# Design review of a minibinder against YciE

The binder covers a largely helical face of YciE, a bacterial ferritin-like metal-binding protein. One side of this surface is rich in lysines, the other carries a run of acidic residues, and a few nonpolar side chains lie between them.

Target sequence: MKLNNLNDLFVHELKDIYNAEKQITKALPKMMKEASSSQLKKAFEMHLSETEKQIERLEQVFDILGMKASGEKCKAMEGIIKEAQDMMSENADSDVMDAALIASAQRVEHYEIAGYGTLCTYAKQLGHKEILNLLHTTLEEEKATDLKLTDLAESKINVKAEHKGAK

Starting binder, 81 residues: DRERRVSRAQIRYALRKARYAYARGIDEITNADMAEFDEASDRFQDDWMEHGTVSADTYDDYMAALDRLIRRAERRRRARQ

Predicted starting complex, target first:
């Protein structure tokens, strides 16, 4: 595929994030099962619910562009998820695993924040006002999820994981 | 059509049903249940990613696997009450 202009790059990046979102819907249930903290399990369930809506918004974006909703495998997200899977296969204390799961989830969020932030700047430059509103809604959701995970880590989960090895 | 494809609404329904099953019964779903469902879920996602939708056969397999997962989790939950 040849990228001749900003619109081509915009579509390329849309297809990447669309695939990434689908990969996330498969990863989150496994993380929910692995998590021991009920608060963390709930955070992952809420994240899954948001991701489903975010996929719907991306499908609306493709509809506005008159394009078939399709993606190409996002190698970055595949790598992030594979690292999370490798971590979940480790023999670790359940509180330590919860801390590791948050770290994995935040890598997912920051990939998405970068992706949607970039897409928003492209949509704005291209004059896609309705598309920009859809993408910006998702961007703000990803930022909020990242903050919730940081709050959970700092207030409870990392503290519990530290105490497991303190004595 | 020979290879009938399901609507976007059906895909959304399937994903929502799965999420509800996880939210309600995650502690009653075993690793074996998850592995069995993952097999059908992988085919669903591959088809969805490739074509923007899934074939009726792939959809039916997904929904059957999900129904088994839900039924087993419900049985285990009732046994604990």
């Amino acid at each position: 595929m040849k990228l001749n202009n900003l619109n081509d790059l915009f579509v390329h990046e849309l297809k990447d994030i669309y695939n990434a979102e689908k990969q996330i819907t498969k990863a989150l249930p496994k993380m929910m099962k692995e998590a021991s903290s009920s608060q963390l399990k709930k955070a992952f369930e809420m994240h899954l619910s948001e991701t489903e809506k975010q996929i719907e918004r991306l499908e609306q974006v493709f509809d506005i562009l008159g394009m078939k909703a399709s993606g190409e495998k996002c190698k970055a997200m595949e790598g992030i998820i594979k690292e999370a899977q490798d971590m979940m296969s480790e023999n670790a204390d359940s509180d330590v695993m919860d801390a590791a799961l948050i770290a994995s989830a935040q890598r997912v969020e920051h990939y998405e924040i970068a992706g949607y932030g970039t897409l928003c700047t492209y949509a704005k430059q291209l004059g896609h006002k309705e598309i920009l509103n859809l993408l910006h809604t998702t961007l703000e959701e990803e930022k909020a999820t990242d903050l919730k995970l940081t709050d959970l880590a700092e207030s409870k989960i990392n503290v519990k994981a530290e105490h497991k090895g303190a004595k | 059509d020979r290879e009938r494809r399901v609507s976007r609404a059906q895909i959304r329904y399937a994903l929502r049903k799965a999420r509800y099953a996880y939210a309600r019964g995650i502690d009653e779903i075993t690793n074996a249940d998850m592995a069995e469902f993952d097999e059908a879920s992988d085919r669903f996602q591959d088809d969805w990613m490739e074509h923007g939708t899934v074939s009726a056969d792939t959809y039916d397999d997904y929904m059957a696997a999900l129904d088994r997962l839900i039924r087993r989790a419900e049985r285990r939950r009732r046994a604990r009450q």

From the binder's first helix, R8, R12 and R19 meet the acidic run, while Y22 and I26 rest against target M32. From its second helix, D38 and D42 pair with target lysines, and W48 lies against target K22 and I55.

Every structure and outcome here comes from computation, with nothing measured at the bench. Each variant is built on the best design so far, the incumbent, and compared with it. Mutations always refer to the binder.

1. R19Y+A23V is predicted to bind far worse. In the incumbent, binder R19 lies along target L48 and S49 and forms salt bridges with E45 and E52, while binder A23 sits against that same E45. The variant cannot be placed reliably. Lost charge pairing is a plausible cause, though crowding by valine may contribute.

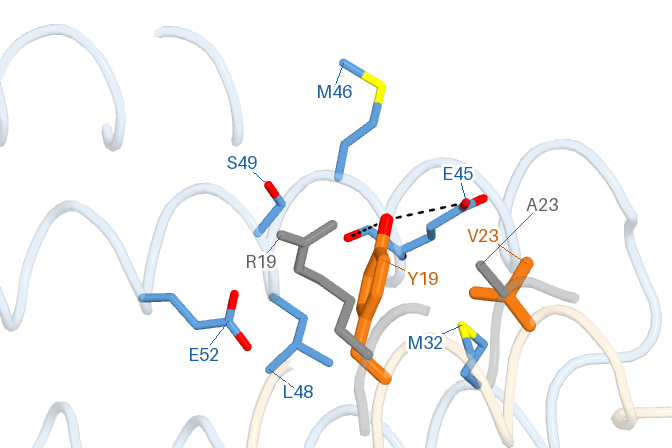
R19Y+A23V is shown with target M32, E45, L48, S49 and E52, with old side chains in gray, new ones in orange and target residues in blue. Here and below, any dashes link polar atoms that lie close in one sampled model; the text goes by what most predictions agree on, which may be fewer bonds.

2. N31D+M49I leaves the modelled interaction about the same. The aspartate turns a glancing contact with target K33 into a salt bridge, and isoleucine rests on target N19 as methionine does. Elsewhere, binder R12 loses its bridge to target E56 and binder M34 leaves target P29 and K30, so gains and losses may cancel. Neither mutation is kept.

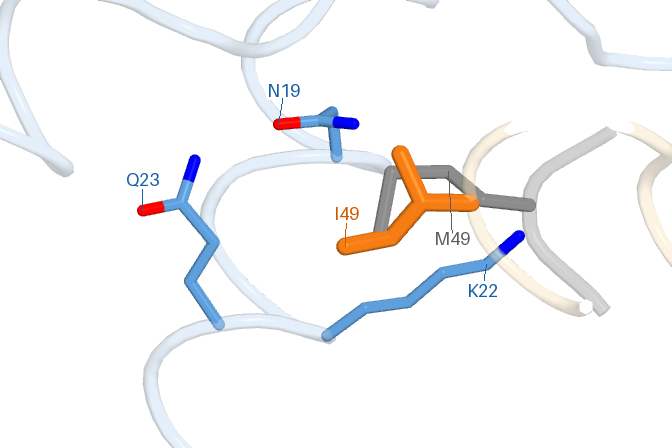
M49I is shown beside target N19, K22 and Q23.

3. With R19E+M34K, the modelled interaction gets much weaker, and no dependable arrangement of the complex emerges. Judging from the incumbent, glutamate would put a negative charge between target E45 and E52, while lysine would bring a positive charge to where methionine touches target P29 and K30. Either repulsion could account for the result.

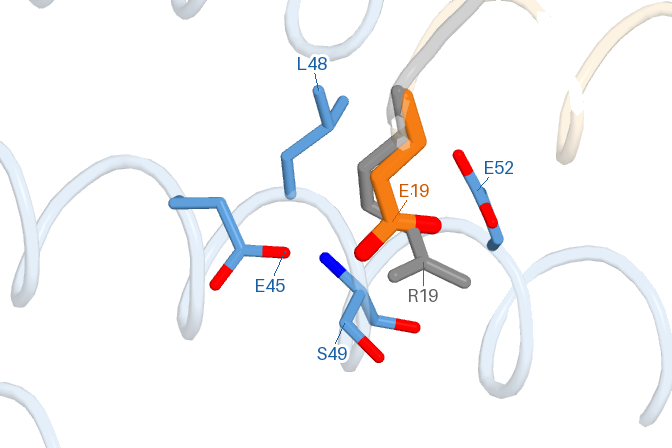
R19E, laid onto the incumbent's pose, is shown with target E45, L48, S49 and E52.

4. T30Y+Q45E is predicted to bind much worse. Binder T30, in the loop between the helices, only grazes target K33, whereas binder Q45 lies against target K26 and hydrogen bonds to the backbone of K22. Glutamate cannot donate such a bond and tyrosine adds bulk to the loop, but the variant's placement is too uncertain to show a cause.

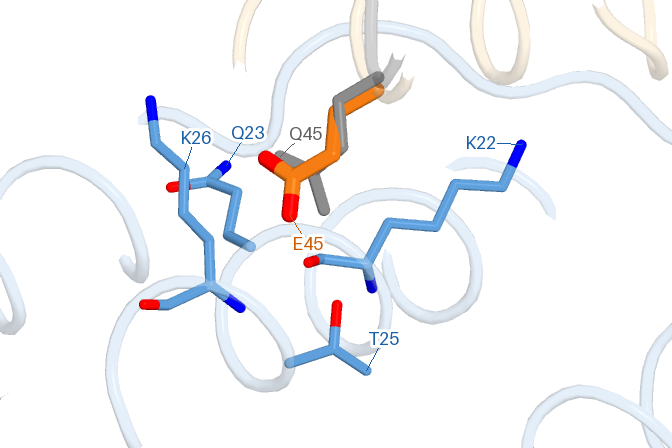
Q45E, overlaid on the incumbent's pose, appears with target K22, T25 and K26.

5. L15V+A23E greatly weakens the modelled interaction and leaves the binder's position unresolved. In the incumbent, L15 just brushes target E52, and the small binder A23 fits against target E45. A glutamate there would probably repel E45, and valine, which suits helices less than leucine, may add a cost of its own.

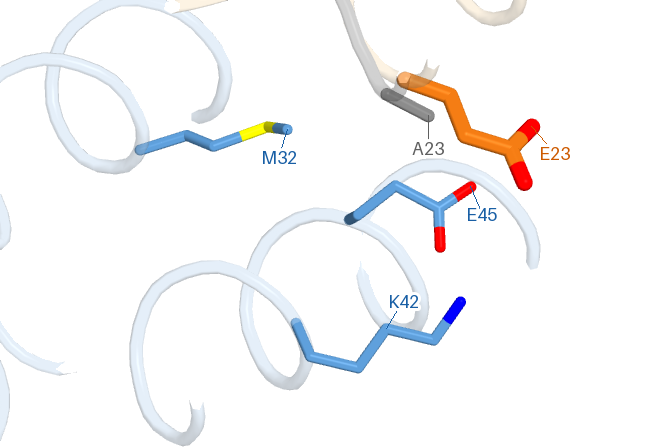
A23E is shown near target M32, K42 and E45.

6. R8K+D38Q is predicted to bind about as well as the incumbent and is not carried forward. Binder position 8 loses its salt bridge to target D63 and retains only a faint contact with E59, while binder position 38 loses its bridge to target K30. The links from binder R12 to target E59 and from binder Q45 to the target K22 backbone also go. These particular contacts appear dispensable.

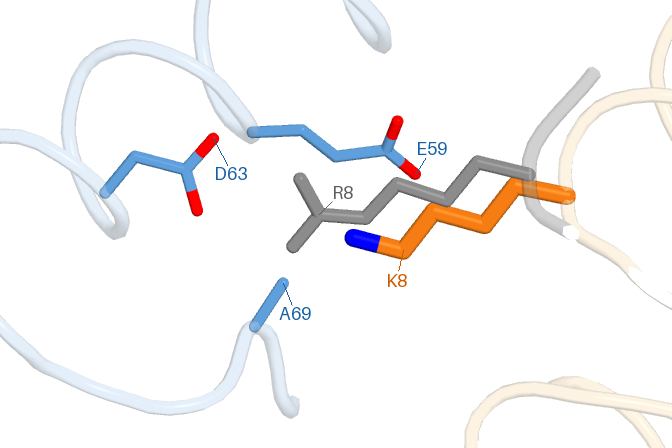
R8K is shown with target E59, D63 and A69.

7. For R12N+R19K, predicted binding is far worse, with no trustworthy structure of the complex. Asparagine removes the charge that pairs with target E56 and E59. Lysine stays positive but lacks arginine's broad guanidinium group, which may be needed to span target E45 and E52. The two effects cannot be separated.

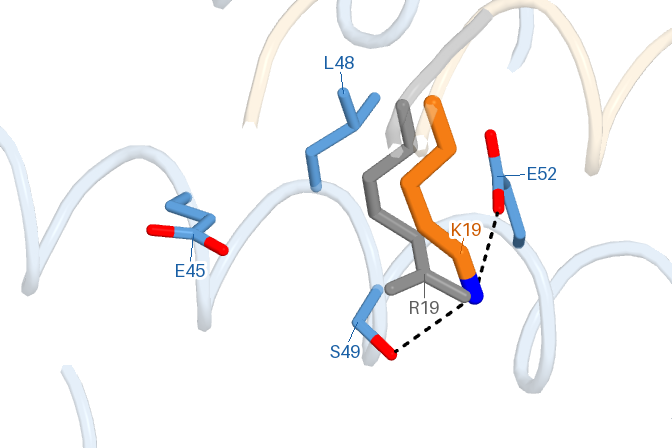
R19K is shown among target E45, L48, S49 and E52.

8. Y20R+S41V is predicted to bind far better and becomes the incumbent. Binder S41 has no consistent partner, but valine settles against target K26, plausibly covering the nonpolar stem of that lysine. Binder position 20 makes no lasting contact before or after, though its new charge could act at a distance, so neither mutation earns sole credit. The interface also shifts: binder L15 now rests on target E52, binder M34 moves from target P29 and K30 to K33, and binder M49 leaves target N19.

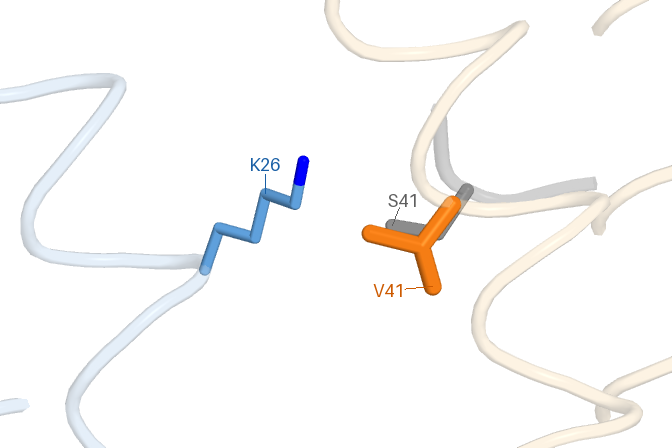
S41V is shown next to target K26.

9. R8E+Q45R makes the modelled interaction much weaker. In the incumbent, R8 meets target E59 and D63, and binder Q45 lies on target K26 while hydrogen bonding to T25 and the K22 backbone. The variant has no reliable placement, but each mutation would set a charge among like charges, which suggests repulsion.

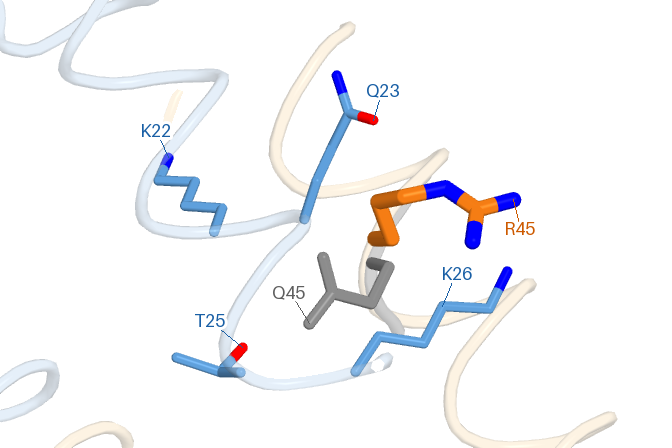
Q45R, laid onto the incumbent's pose, is shown with target K22, T25 and K26.

10. With M49E+H51Y, the modelled interaction gets stronger, and both mutations join the incumbent. Where methionine leans on target K22 and Q23, glutamate forms a salt bridge with K22 and a hydrogen bond to N19, a natural match for this polar, basic patch. Binder H51 only skims target K68, and tyrosine finds no regular partner. The contacts point to the glutamate, although this variant does not isolate it.

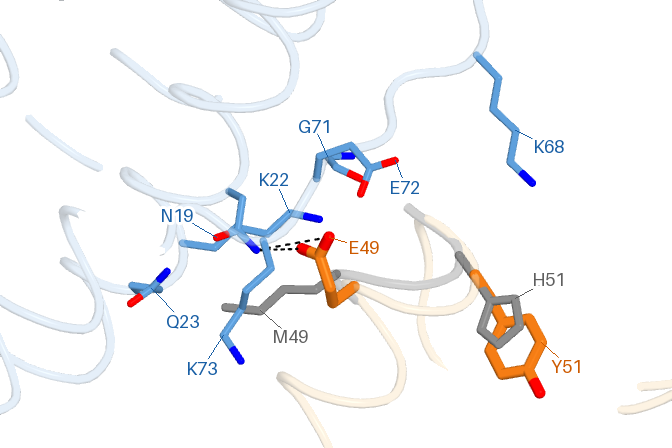
M49E+H51Y is shown with target N19, K22, Q23 and K68.

11. R12D+D42E is predicted to bind far worse. Arginine's salt bridges to target E56 and E59 give way to an aspartate close to the like charge of E56. Binder E42 preserves the bridge to target K26 and adds packing, making position 12 the likelier cause. Among other shifts, binder R8 moves its bridge from target D63 to E59, and binder E49 loses its hydrogen bond to target N19.

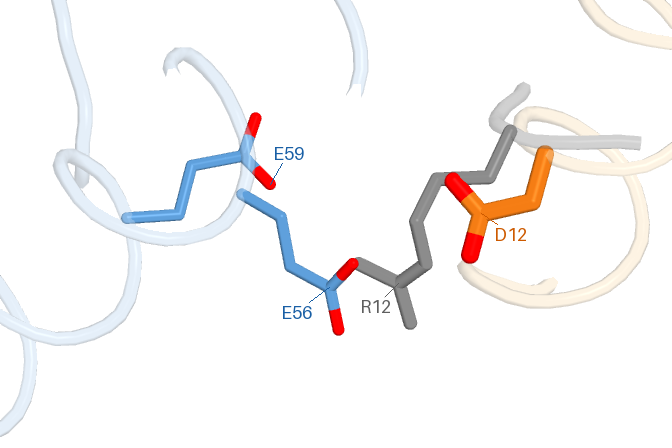
R12D is shown beside target E56 and E59.

12. R16H+D38L brings no clear change in predicted binding, so the incumbent stays. Histidine lies against target E52 and hydrogen bonds to it, where arginine hardly reaches it. Leucine gives up the salt bridge to target K30. As in variant 6, that bridge seems expendable, though the new contacts could be compensating.

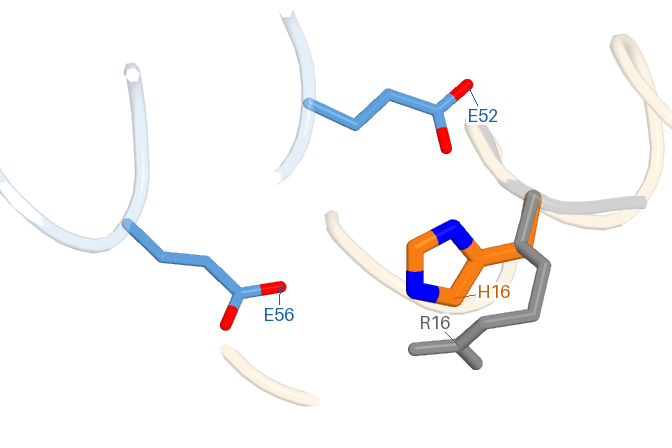
R16H is shown with target E52 and E56.

13. The modelled interaction gets weaker with Y22M+E49N. Tyrosine covers target P29 and M32, but methionine reaches only P29. Asparagine keeps the hydrogen bond to target N19 and, being neutral, loses the salt bridge to K22. Reduced nonpolar coverage and lost charge pairing may both matter, and renewed contact of binder M34 with target P29 and K30 does not offset them.

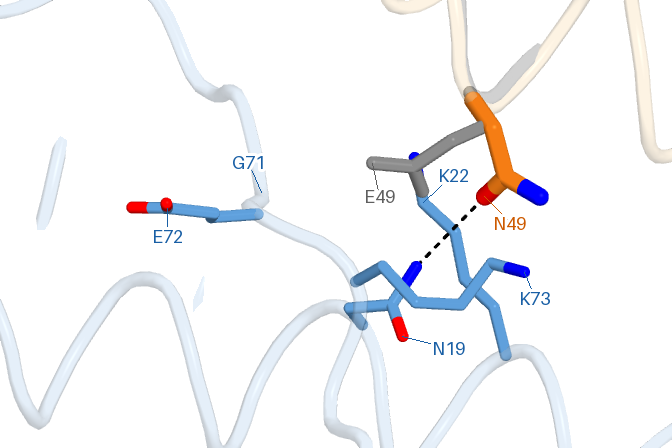
E49N is shown near target N19 and K22.

14. N31D+E49M is predicted to bind worse. The aspartate again bridges to target K33, while the restored methionine rests on target K22 and Q23 in place of glutamate's polar bonds to N19 and K22. Since N31D accompanies no change in variant 2, the loss of binder E49 is the more probable explanation.

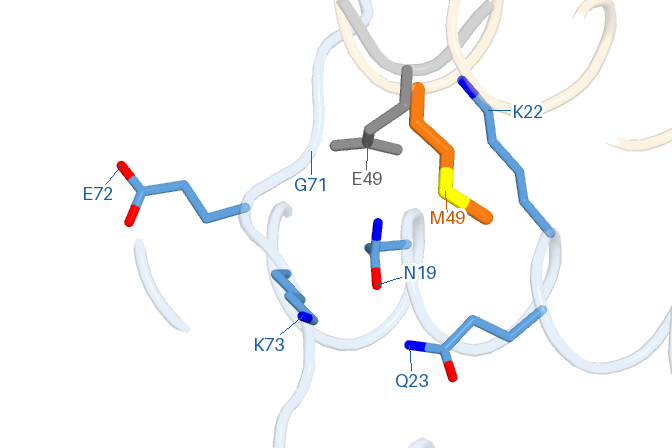
E49M is shown with target N19, K22 and Q23.

15. R8N+E49R sharply weakens the modelled interaction, and the binder cannot be positioned with confidence. Asparagine removes the charge facing target D63, and arginine would confront target K22 with another positive charge. Variant 6 tolerates losing the D63 bridge, which casts suspicion on the reversal at binder position 49, although that variant still keeps position 8 positive.

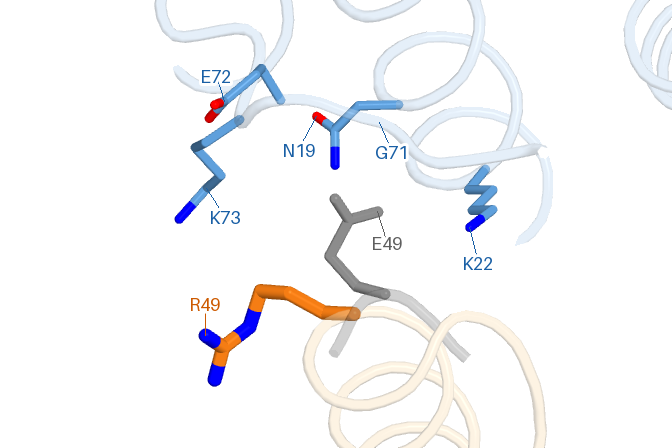
E49R, overlaid on the incumbent's pose, appears with target N19 and K22.

16. R12Y+W48F is predicted to bind much worse. Tyrosine still touches target E56 and hydrogen bonds to E59, but cannot form salt bridges. Phenylalanine keeps contact with target K22 yet misses I55, which the larger tryptophan reaches. Binder R8 and L15 also lose their packing on target E59 and E52, respectively. Either mutation could be responsible.

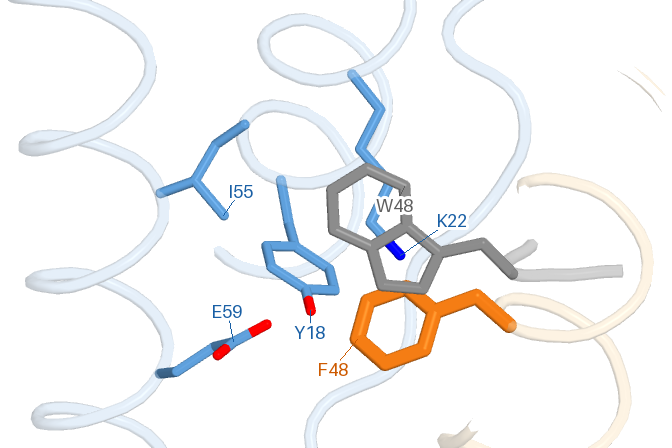
W48F is shown among target Y18, K22, I55 and E59.

17. With Q45D+E49S, the modelled interaction gets weaker. Aspartate trades glutamine's hydrogen bonds to target T25 and the K22 backbone for a salt bridge with K26. The short serine scarcely reaches target N19 and K22. The result fits the other variants that remove binder E49, though a cost from the aspartate remains possible.

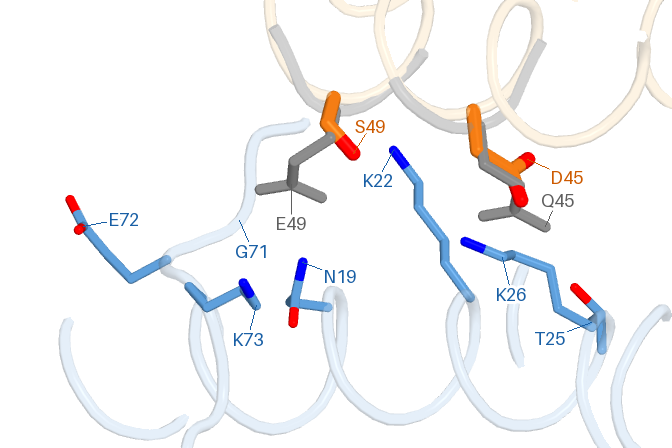
Q45D+E49S is shown with target N19, K22, T25 and K26.

18. R16E+Q45T leaves predicted binding essentially unchanged and is not adopted. Glutamate replaces a marginal contact with target E52 by a nearby like charge, and threonine stays against target K26 without glutamine's hydrogen bonds. The contacts would suggest a loss and do not explain this tolerance.

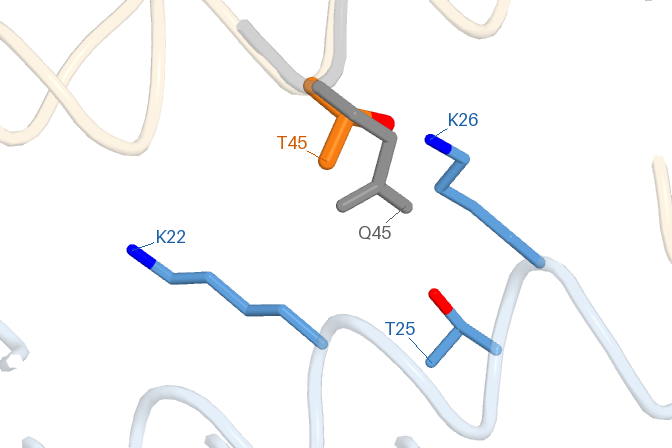
Q45T is shown beside target K22, T25 and K26.

The best design overall is variant 10, which carries Y20R+S41V+M49E+H51Y. It is predicted to bind far better than the start, and its interface is modelled with confidence.

Final binder: DRERRVSRAQIRYALRKARRAYARGIDEITNADMAEFDEAVDRFQDDWEEYGTVSADTYDDYMAALDRLIRRAERRRRARQ

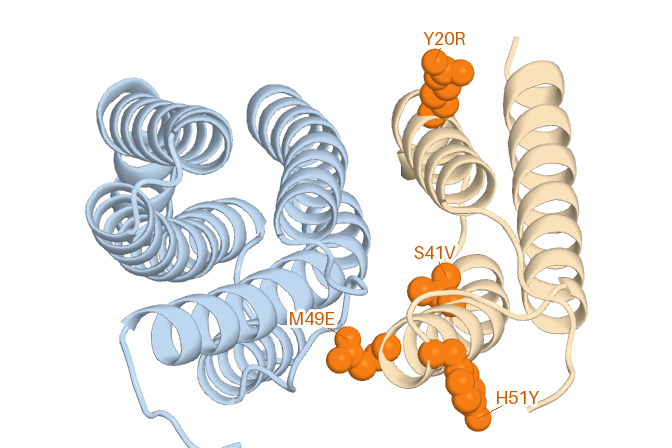
The final complex is shown with the target in pale blue, the binder in pale orange and the side chains that differ from the start as orange spheres.

The predictions favor a binder that answers each charged side of this surface with the opposite charge, although paired mutations make each assignment an inference. On the first helix, that means arginine at position 12 for target E56 and E59, and at position 19 for target E45 and E52. On the second, it means glutamate at 49 for target N19 and K22, with a small nonpolar residue such as valine at 41 against target K26. Large aromatics appear to suit the nonpolar patches, with binder Y22 on target P29 and M32 and binder W48 reaching target I55.

Binder positions 16 and 38 look permissive, position 8 accepts lysine, and position 45 accepts threonine. The predictions disfavor variants with acidic residues at binder positions 8, 12, 19 or 23, a charged residue at 45, or arginine at 49. An extra salt bridge, such as binder D31 with target K33, need not improve predicted binding.